Nanobody design against a creatininase family protein

The target is a creatininase family protein from Actinomycetes, possibly a single domain of it. The site is a group of largely hydrophobic strand residues, bordered by loops and helices that carry several arginines.

Target sequence: MTGGDPVPAELARRRWPEVGDPVLAVPVGATEQHGPHLPLDTDTTIAVELCRRLAAGHDGVAVTPPVAFGSSGEHAAFPGTLSIGAPALELLLVELVRSADHFPAVVLVNAHGGNLAPLTAAARTLRSEGRRVLAWSPRGRPD

Starting nanobody (VHH): QVQLVESGGGLVQPGRSLRLSCAASGYTFSNKSMAWYRQAPGKQRELVASIIIGDMTNYADSVKGRFTISRDNGKNTVYLQMNSLKPEDTAVYYCNVGYPKYWGQGTQVTVSS

The two are predicted to dock like this:
């Protein structure tokens, strides 16, 4: 046992006895082009960093593994863009949050504009089922 | 051991306001997700408002702009301010703590002319 070490902020690095009852912060990103100077995982990196800031500012938040493939159909012609499409992203988010009922709430932290419609639809479905879920995107994002 | 006690319900006319309170004993609300649910006769319990974490809140579309959830950590109490009440808001309102999942006994709100 490694008692005395702080419990990792990243949920995936916790062993099952360390999981606790955190609010989950789910980074929702993409794999897509952002011009020649930024890597394909830029939105995923942003979403993860936003989740880390949430966890640093609030006790009882854990960061899940990111959703690193989003709905990026508008970029499909660019090399390296990988999109799962809006319907698959919506279903992924619904099923992911349905599996999280042991946790008190989920925040879906989105950093990609193409995810907005499926994110909103998933959150509406999950809330209609009684789940505490918040879908959040940074203000002023370009579409 | 843990008790959640709702209060503030009643019979009111459409357009009026009510303020619900949920006081806890045996449990400290700070940094916890808190929620109000409601259940109308013959319907499933639905989420009305929640404090997700800190001051991040969420509302059902049917109440957004009319209802406000808030928390007073000093009094270990969560509130639901319900303005511009409508007959469709008639329900038993329940306070809930997300983990462990504790429910209060409920308080009746009836909106009728």
């Amino acid at each position: 046992m490694t008692g005395g070490d702080p419990v990792p902020a990243e949920l995936a690095r916790r062993r099952w006895p360390e999981v606790g009852d955190p609010v989950l912060a789910v980074p929702v990103g993409a794999t897509e082009q952002h011009g020649p100077h930024l890597p394909l995982d830029t939105d995923t990196t942003i979403a993860v960093e936003l989740c880390r800031r949430l966890a640093a500012g609030h006790d009882g938040v854990a960061v899940t593994p990111p959703v690193a493939f989003g709905s990026s159909g508008e970029h499909a012609a660019f090399p390296g863009t990988l999109s799962i499409g809006a319907p698959a992203l919506e279903l992924l988010l619904v099923e992911l949050v349905r599996s999280a009922d042991h946790f008190p709430a989920v925040v879906l932290v989105n950093a990609h504009g193409g995810n907005l419609a499926p994110l909103t639809a998933a959150a509406r479905t999950l809330r209609s089922e009684g789940r505490r879920v918040l879908a959040w995107s940074p203000r002023g994002r370009p579409d | 051991q843990v008790q959640l006690v709702e209060s503030g319900g009643g019979l009111v006319q459409p357009g009026r306001s009510l303020r619900l309170s949920c006081a806890a004993s045996g449990y400290t609300f700070s940094n916890k997700s808190m929620a109000w649910y409601r259940q109308a006769p013959g319907k499933q319990r639905e989420l009305v408002a929640s404090i997700i974490i800190g001051d991040m809140t969420n509302y059902a579309d049917s109440v957004k702009g009319r209802f406000t959830i808030s928390r007073d950590n000093g009094k270990n109490t969560v509130y639901l301010q319900m303005n511009s009440l409508k007959p469709e808001d008639t329900a038993v309102y329940y306070c809930n703590v997300g983990y462990p999942k504790y429910w209060g006994q409920g308080t009746q709100v009836t909106v009728s002319s």

Nothing here is measured, as every structure and outcome is a computed prediction. Residues are numbered sequentially along each chain, not by an antibody scheme.

In the starting model, the binder's Ser33, Ala35, Leu47, Ser50, Ile52 and Asn96 gather around target Arg132, while its CDR2 loop lies against the strands. Each variant is made from the incumbent, the best design so far, and compared with it. Replacements are always in the binder.

1. Q: What does S33Q/I52W, in CDR1 and CDR2, do to the starting design? A: The variant ranks far lower and is dropped. Binder Ser33 hydrogen-bonds to target Arg132, and binder Ile52 rests against target Ala105 and Arg132. With glutamine and tryptophan, the nanobody cannot be placed reliably. The larger side chains may crowd the arginine, though either could be responsible.

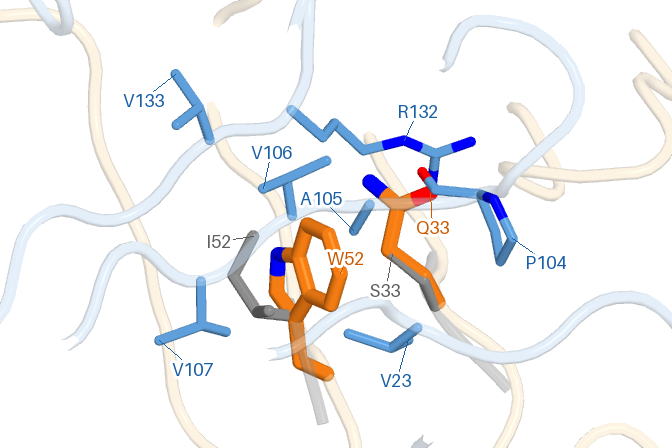
S33Q/I52W laid onto the earlier pose, with old side chains gray, new ones orange and target residues, including Pro104, Ala105 and Arg132, blue. Throughout, dashed lines are the polar contacts of just the one model drawn; the text follows the consensus of the predictions, so the two can differ.

2. Q: How does N31W/S50E, in the same two loops, fare? A: Computed binding goes down sharply. In the incumbent, Asn31 only grazes target Asp59, while Ser50 sits against target Arg132. Glutamate might seem a natural partner for arginine, but no dependable pose emerges. It may lack room, or the bulky tryptophan may be at fault.

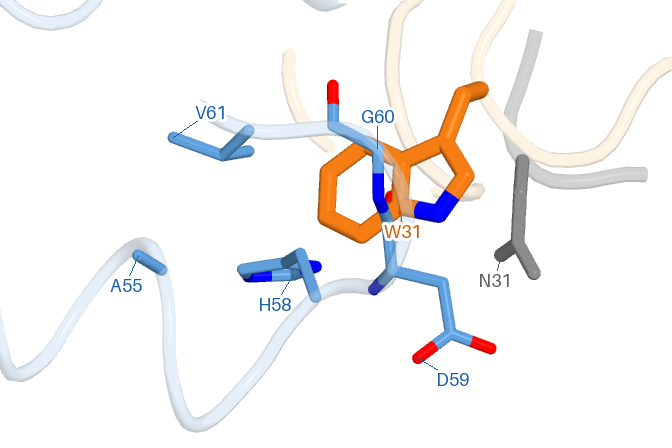
N31W laid onto the earlier pose, near target His58, Asp59 and Val61.

3. Q: What follows from N58A alone, in CDR2? A: Predicted affinity rises, and this variant becomes the incumbent. Binder Asn58 gives up a hydrogen bond to the backbone of target Val133, and alanine merely brushes target Arg127, Val133 and Leu134. However, binder Leu47, Ile52 and Met56 gain packing against target Arg127, Val133 and Trp136, respectively. The smaller residue probably lets its neighbours settle closer, outweighing the lost bond.

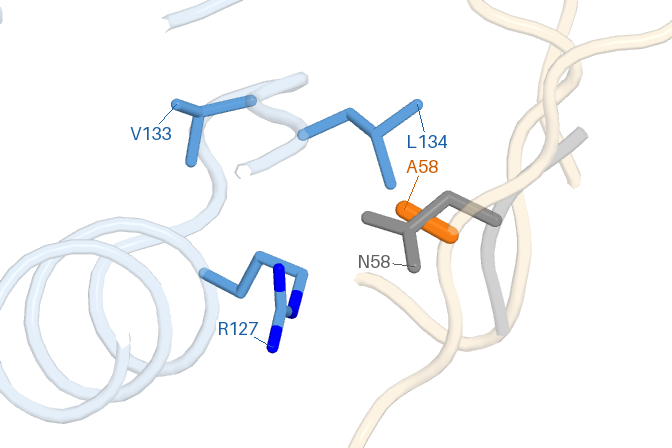
N58A with target Arg127, Val133 and Leu134.

4. Q: With Ala58 carried forward, where does I53R/Y99K, in CDR2 and CDR3, rank? A: It ranks far worse, with no trustworthy placement on the target. Binder Ile53 lies against target Val23, His58, Val61 and Val107, whereas binder Tyr99 hardly reaches target Pro104. A charged arginine is likely to suit that valine-rich patch poorly, although this pair cannot separate the two effects.

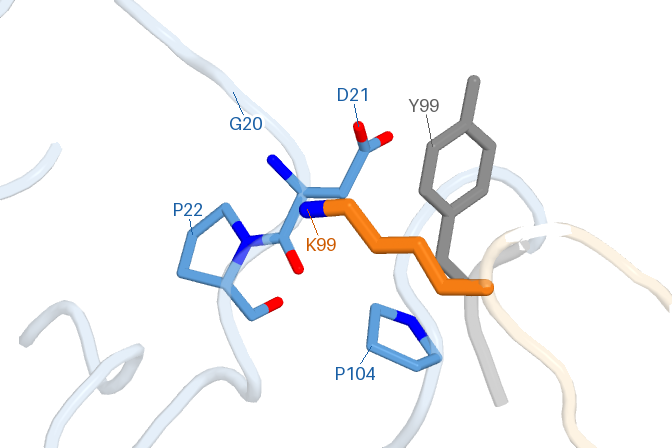
Y99K laid onto the earlier pose, near target Asp21 and Pro104.

5. Q: What is the effect of M34S, in CDR1? A: It is predicted to destabilize the complex greatly. Binder Met34 makes only glancing contact with target Arg132, so contacts do not explain why the serine variant lacks a reliable pose. This position usually points into a nanobody's core, and a small polar residue may leave the neighbouring Ser33 and Ala35 poorly supported.

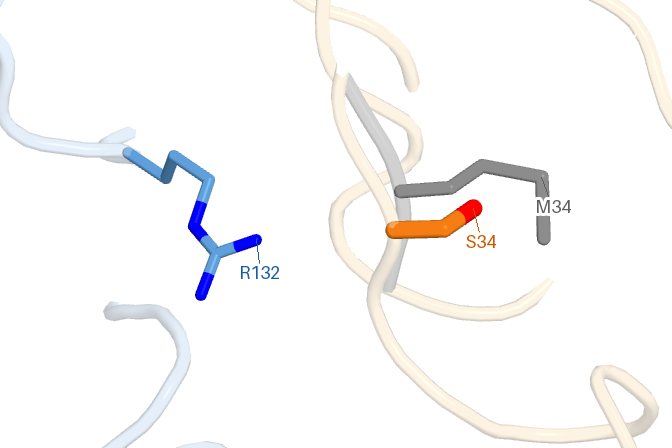
M34S with target Arg132.

6. Q: How does I52V/V97P, in CDR2 and CDR3, compare? A: Predicted affinity falls steeply, and the binding arrangement becomes uncertain. The incumbent's Ile52 fits against target Ala105, Val107, Arg132 and Val133, while its Val97 skims target Arg132. Shortening isoleucine could loosen that fit, and proline could distort the base of CDR3.

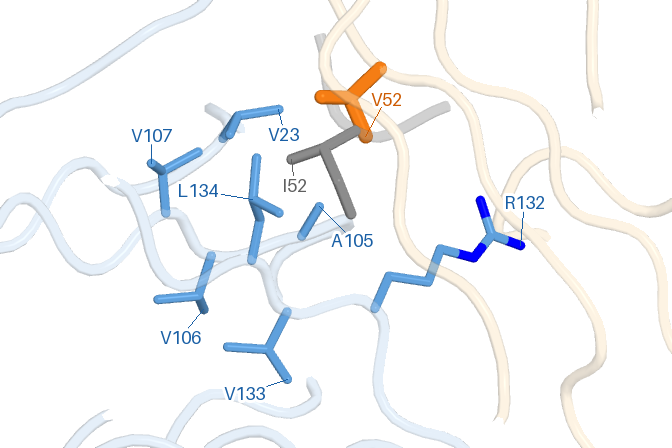
I52V laid onto the earlier pose, among target Ala105, Val107, Arg132 and Val133.

7. Q: What happens with G54P/V97P, a proline in each of those loops? A: The variant ranks lower. Binder Pro54 packs against target His58 and forms a backbone hydrogen bond with it, where glycine scarcely makes contact. Binder Pro97, like valine, only skims target Arg132. Elsewhere, binder Asn96 gains a backbone hydrogen bond to that arginine and binder Tyr99 meets target His102, but binder Ile53 and Asp61 lose their packing on target Val61 and Arg124. The milder fall here suggests that I52V adds to the damage in variant 6, unless Pro54 is compensating.

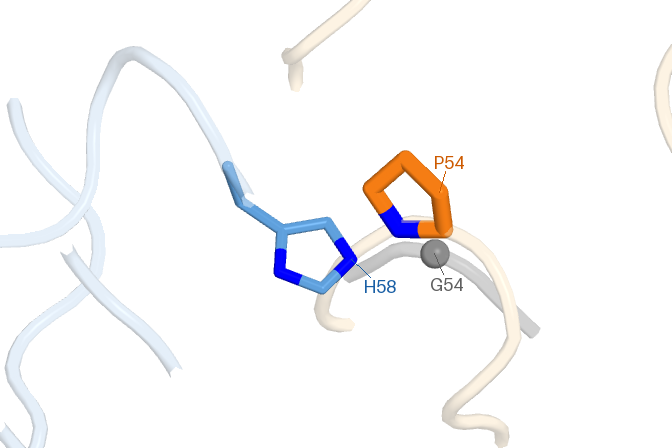
G54P with target His58.

8. Q: Where does G54H/K101N, again in CDR2 and CDR3, place? A: It ranks far below the incumbent and yields no credible pose. Binder Gly54 lightly touches target His58, and binder Lys101 has no lasting partner, so the contacts offer little explanation. Histidine may fit the CDR2 turn badly, but its effect is not isolated.

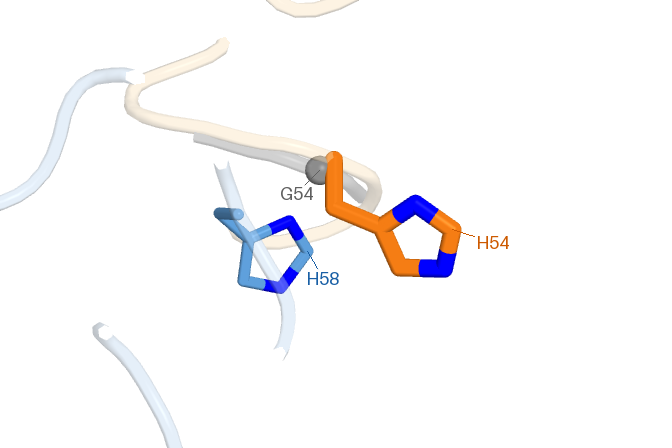
G54H with target His58.

9. Q: What does G54K/Y99N do? A: Computed binding is about unchanged, and the incumbent stays. Binder Lys54 leans on target His58 more fully than glycine does. Binder Asn99 trades tyrosine's faint contact with target Pro104 for faint ones with target Asp21 and His102, and binder Gly98 gains a backbone hydrogen bond to target Arg132. Added contacts evidently need not improve a prediction.

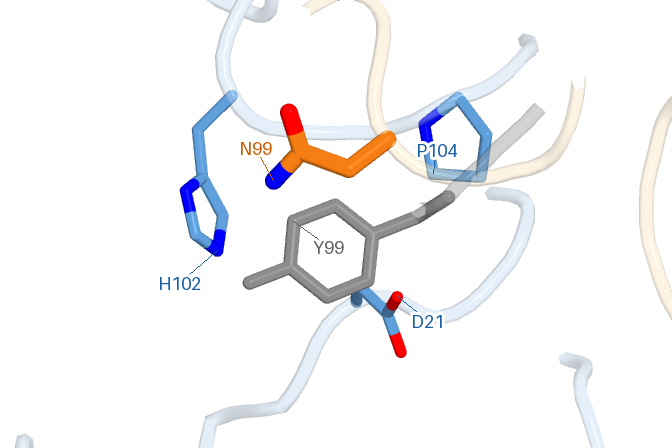
Y99N with target Asp21, His102 and Pro104.

10. Q: How does the single CDR2 replacement I53S turn out? A: Predicted affinity falls a long way. Binder Ile53 covers target Val23, His58, Val61 and Val107, and with serine there the model finds no convincing pose. Because this replacement stands alone, it is good evidence that the patch favors a nonpolar side chain over a small hydroxyl-bearing one.

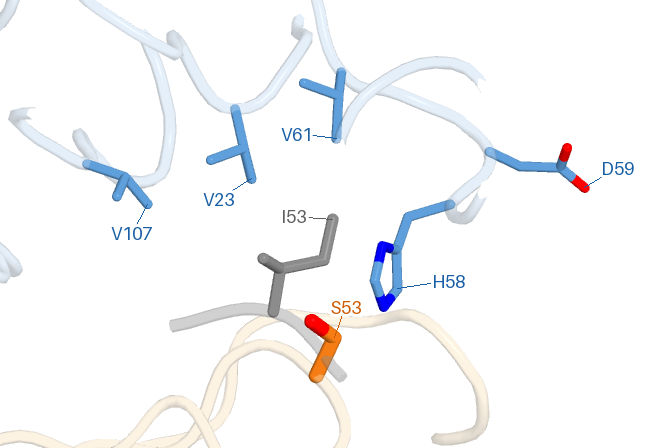
I53S laid onto the earlier pose, facing target Val23, His58, Val61 and Val107.

11. Q: What comes of I52F/N96S, in CDR2 and CDR3? A: The pair ranks far worse, leaving the pose unresolved. Both original residues engage target Arg132, binder Ile52 by packing and binder Asn96 by a hydrogen bond. Phenylalanine is hydrophobic but may be too broad for the space by the strands, and serine may be too short to keep the bond.

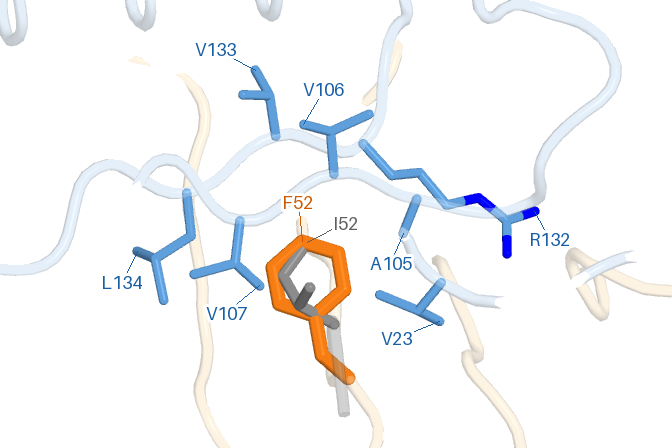
I52F laid onto the earlier pose, among target Ala105, Val107, Arg132 and Val133.

12. Q: What if CDR2 takes two glutamines, I52Q/G54Q? A: Computed binding goes far down, and no placement is dependable. A polar amide replaces binder Ile52 beside target Ala105, Val107 and Val133, plausibly a poor match for those nonpolar residues. Losing the flexibility of binder Gly54, near target His58, may also contribute.

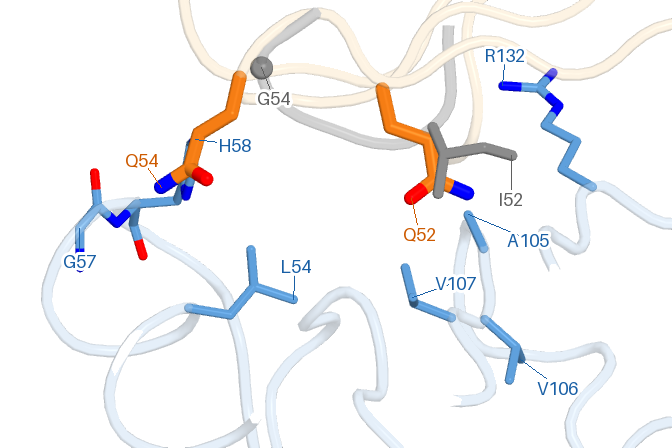
I52Q/G54Q laid onto the earlier pose, with target His58, Ala105, Val107 and Arg132.

13. Q: How does G98E/Y99F, within CDR3, affect the complex? A: It is predicted to destabilize it severely. Binder Gly98 and Tyr99 have only marginal contact with target Arg132 and Pro104, respectively, and the variant gives no reliable structure to inspect. Since phenylalanine removes only a hydroxyl, the added bulk and charge of glutamate seem the likelier cause.

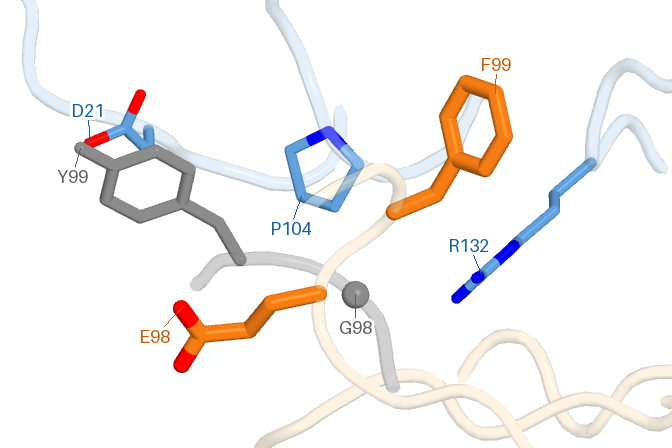
G98E/Y99F laid onto the earlier pose, with target Asp21, Pro104 and Arg132.

14. Q: What is the result of S50R/I53S, both in CDR2? A: This variant ranks far lower, without a well-defined pose. Removing binder Ile53 from the target's valine patch is already enough for such a fall in variant 10. Arginine in place of binder Ser50 might also crowd and repel target Arg132, but its own cost cannot be read here.

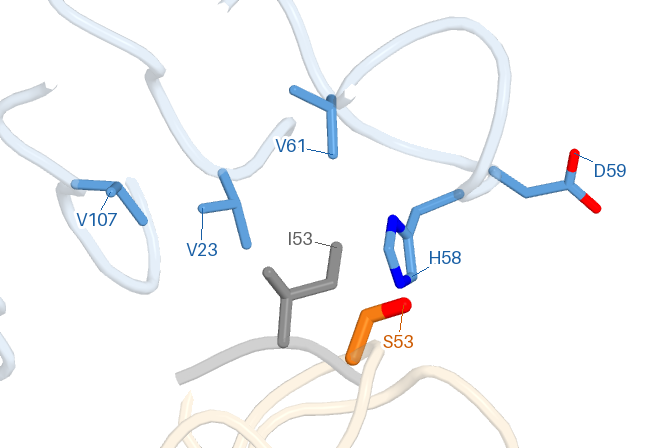
I53S laid onto the earlier pose, near target Val23, His58, Val61 and Val107.

15. Q: How does I53V/Y99K fare? A: It ranks higher, and both replacements join Ala58 in the incumbent. Binder Val53 keeps isoleucine's contact with target His58 and meets target Leu54 instead of the valines. Binder Lys99 lies against target Asp21, where tyrosine only grazes target Pro104, although binder Asp61 loses its packing on target Arg124. Valine preserves nonpolar character and lysine complements an acidic residue, so either may help. The shared Y99K also points to I53R as the trouble in variant 4.

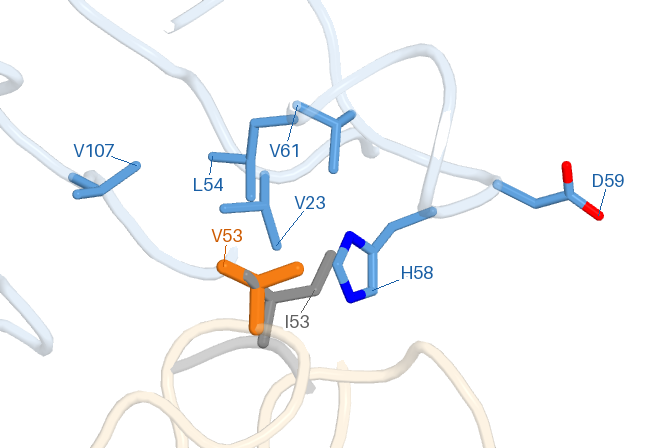
I53V with target Val23, Leu54, His58, Val61 and Val107.

16. Q: What does M34L/K101D, in CDR1 and CDR3, bring? A: Computed binding goes up, making this the incumbent. Binder Leu34 touches target Arg132 as lightly as methionine does, and neither lysine nor aspartate at binder position 101 holds a steady contact. Binder Ala58, however, now packs against target Leu134. The benefit appears indirect, perhaps through core packing or a charge better suited to an arginine-rich site, and cannot be assigned to one replacement.

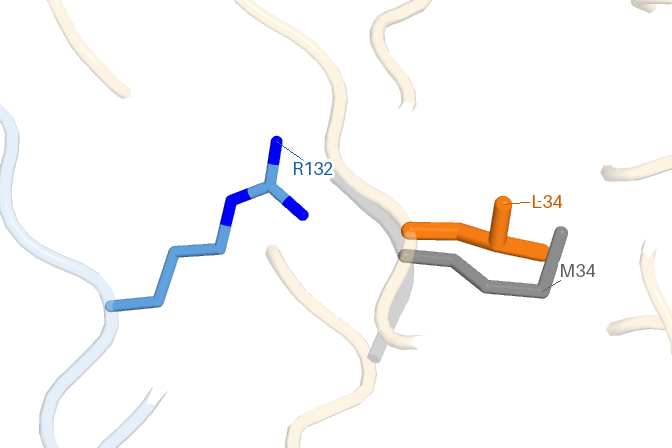
M34L with target Arg132.

17. Q: Where does L34D/G54S, in CDR1 and CDR2, rank? A: It ranks worse and is not kept. Binder Ser54 turns glycine's light contact with target His58 into a hydrogen bond, but binder Asp34 loses touch with target Arg132. Binder Ser33 gives up its hydrogen bonding to that arginine and rests on target Pro104. Binder Val53 shifts from target Leu54 to Val23, and binder Lys32 bonds to the backbone of target Asp21. A charge at the normally buried position 34 may displace CDR1, which would fit the result for M34S.

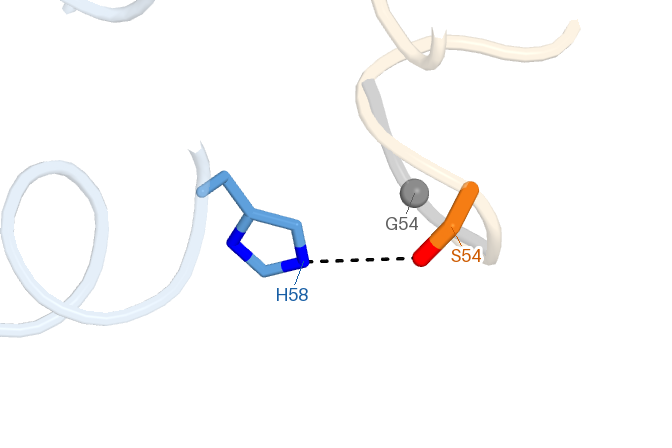
G54S with target His58.

The best design overall is variant 16, carrying M34L/I53V/N58A/Y99K/K101D. It ranks far higher than the start, and its interface is predicted with moderate confidence.

Final sequence: QVQLVESGGGLVQPGRSLRLSCAASGYTFSNKSLAWYRQAPGKQRELVASIIVGDMTAYADSVKGRFTISRDNGKNTVYLQMNSLKPEDTAVYYCNVGKPDYWGQGTQVTVSS

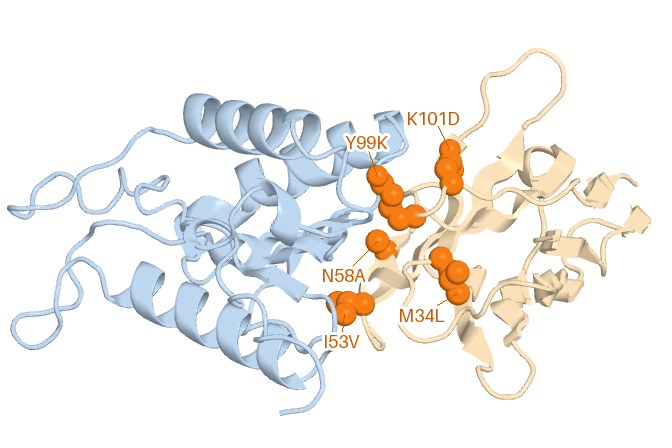
The whole final complex, with the target pale blue, the binder pale orange and side chains that differ from the start as orange spheres.

The predictions favor a binder that surrounds target Arg132 with compact side chains: Ser33 and Asn96 for hydrogen bonds, Ala35 and Ser50 for packing. They also favor a hydrophobic CDR2, with Ile52 against target Ala105, Arg132 and Val133, valine or isoleucine at position 53 beside target His58, Met56 against target Leu134 and Trp136, and a small alanine at 58, the only gain traced to a single replacement.

Around this centre, the final model pairs binder Lys99 with target Asp21, and binder Asp61 with target Arg124 in a salt bridge. Binder Tyr37 and Tyr59 make hydrogen bonds involving backbone atoms with target Gly130 and Arg127, respectively, and binder Leu47 packs against both. Behind the interface, binder position 34 does best with leucine or methionine.

The predictions argue against polar or charged residues at binder positions 34 and 53. On the weaker evidence of paired replacements, they also discourage exchanging Ile52, enlarging Ser33, Ser50 or Gly98, and putting proline at 97. They favor preserving the fit around target Arg132 and the strands over adding contacts from binder position 54 to target His58.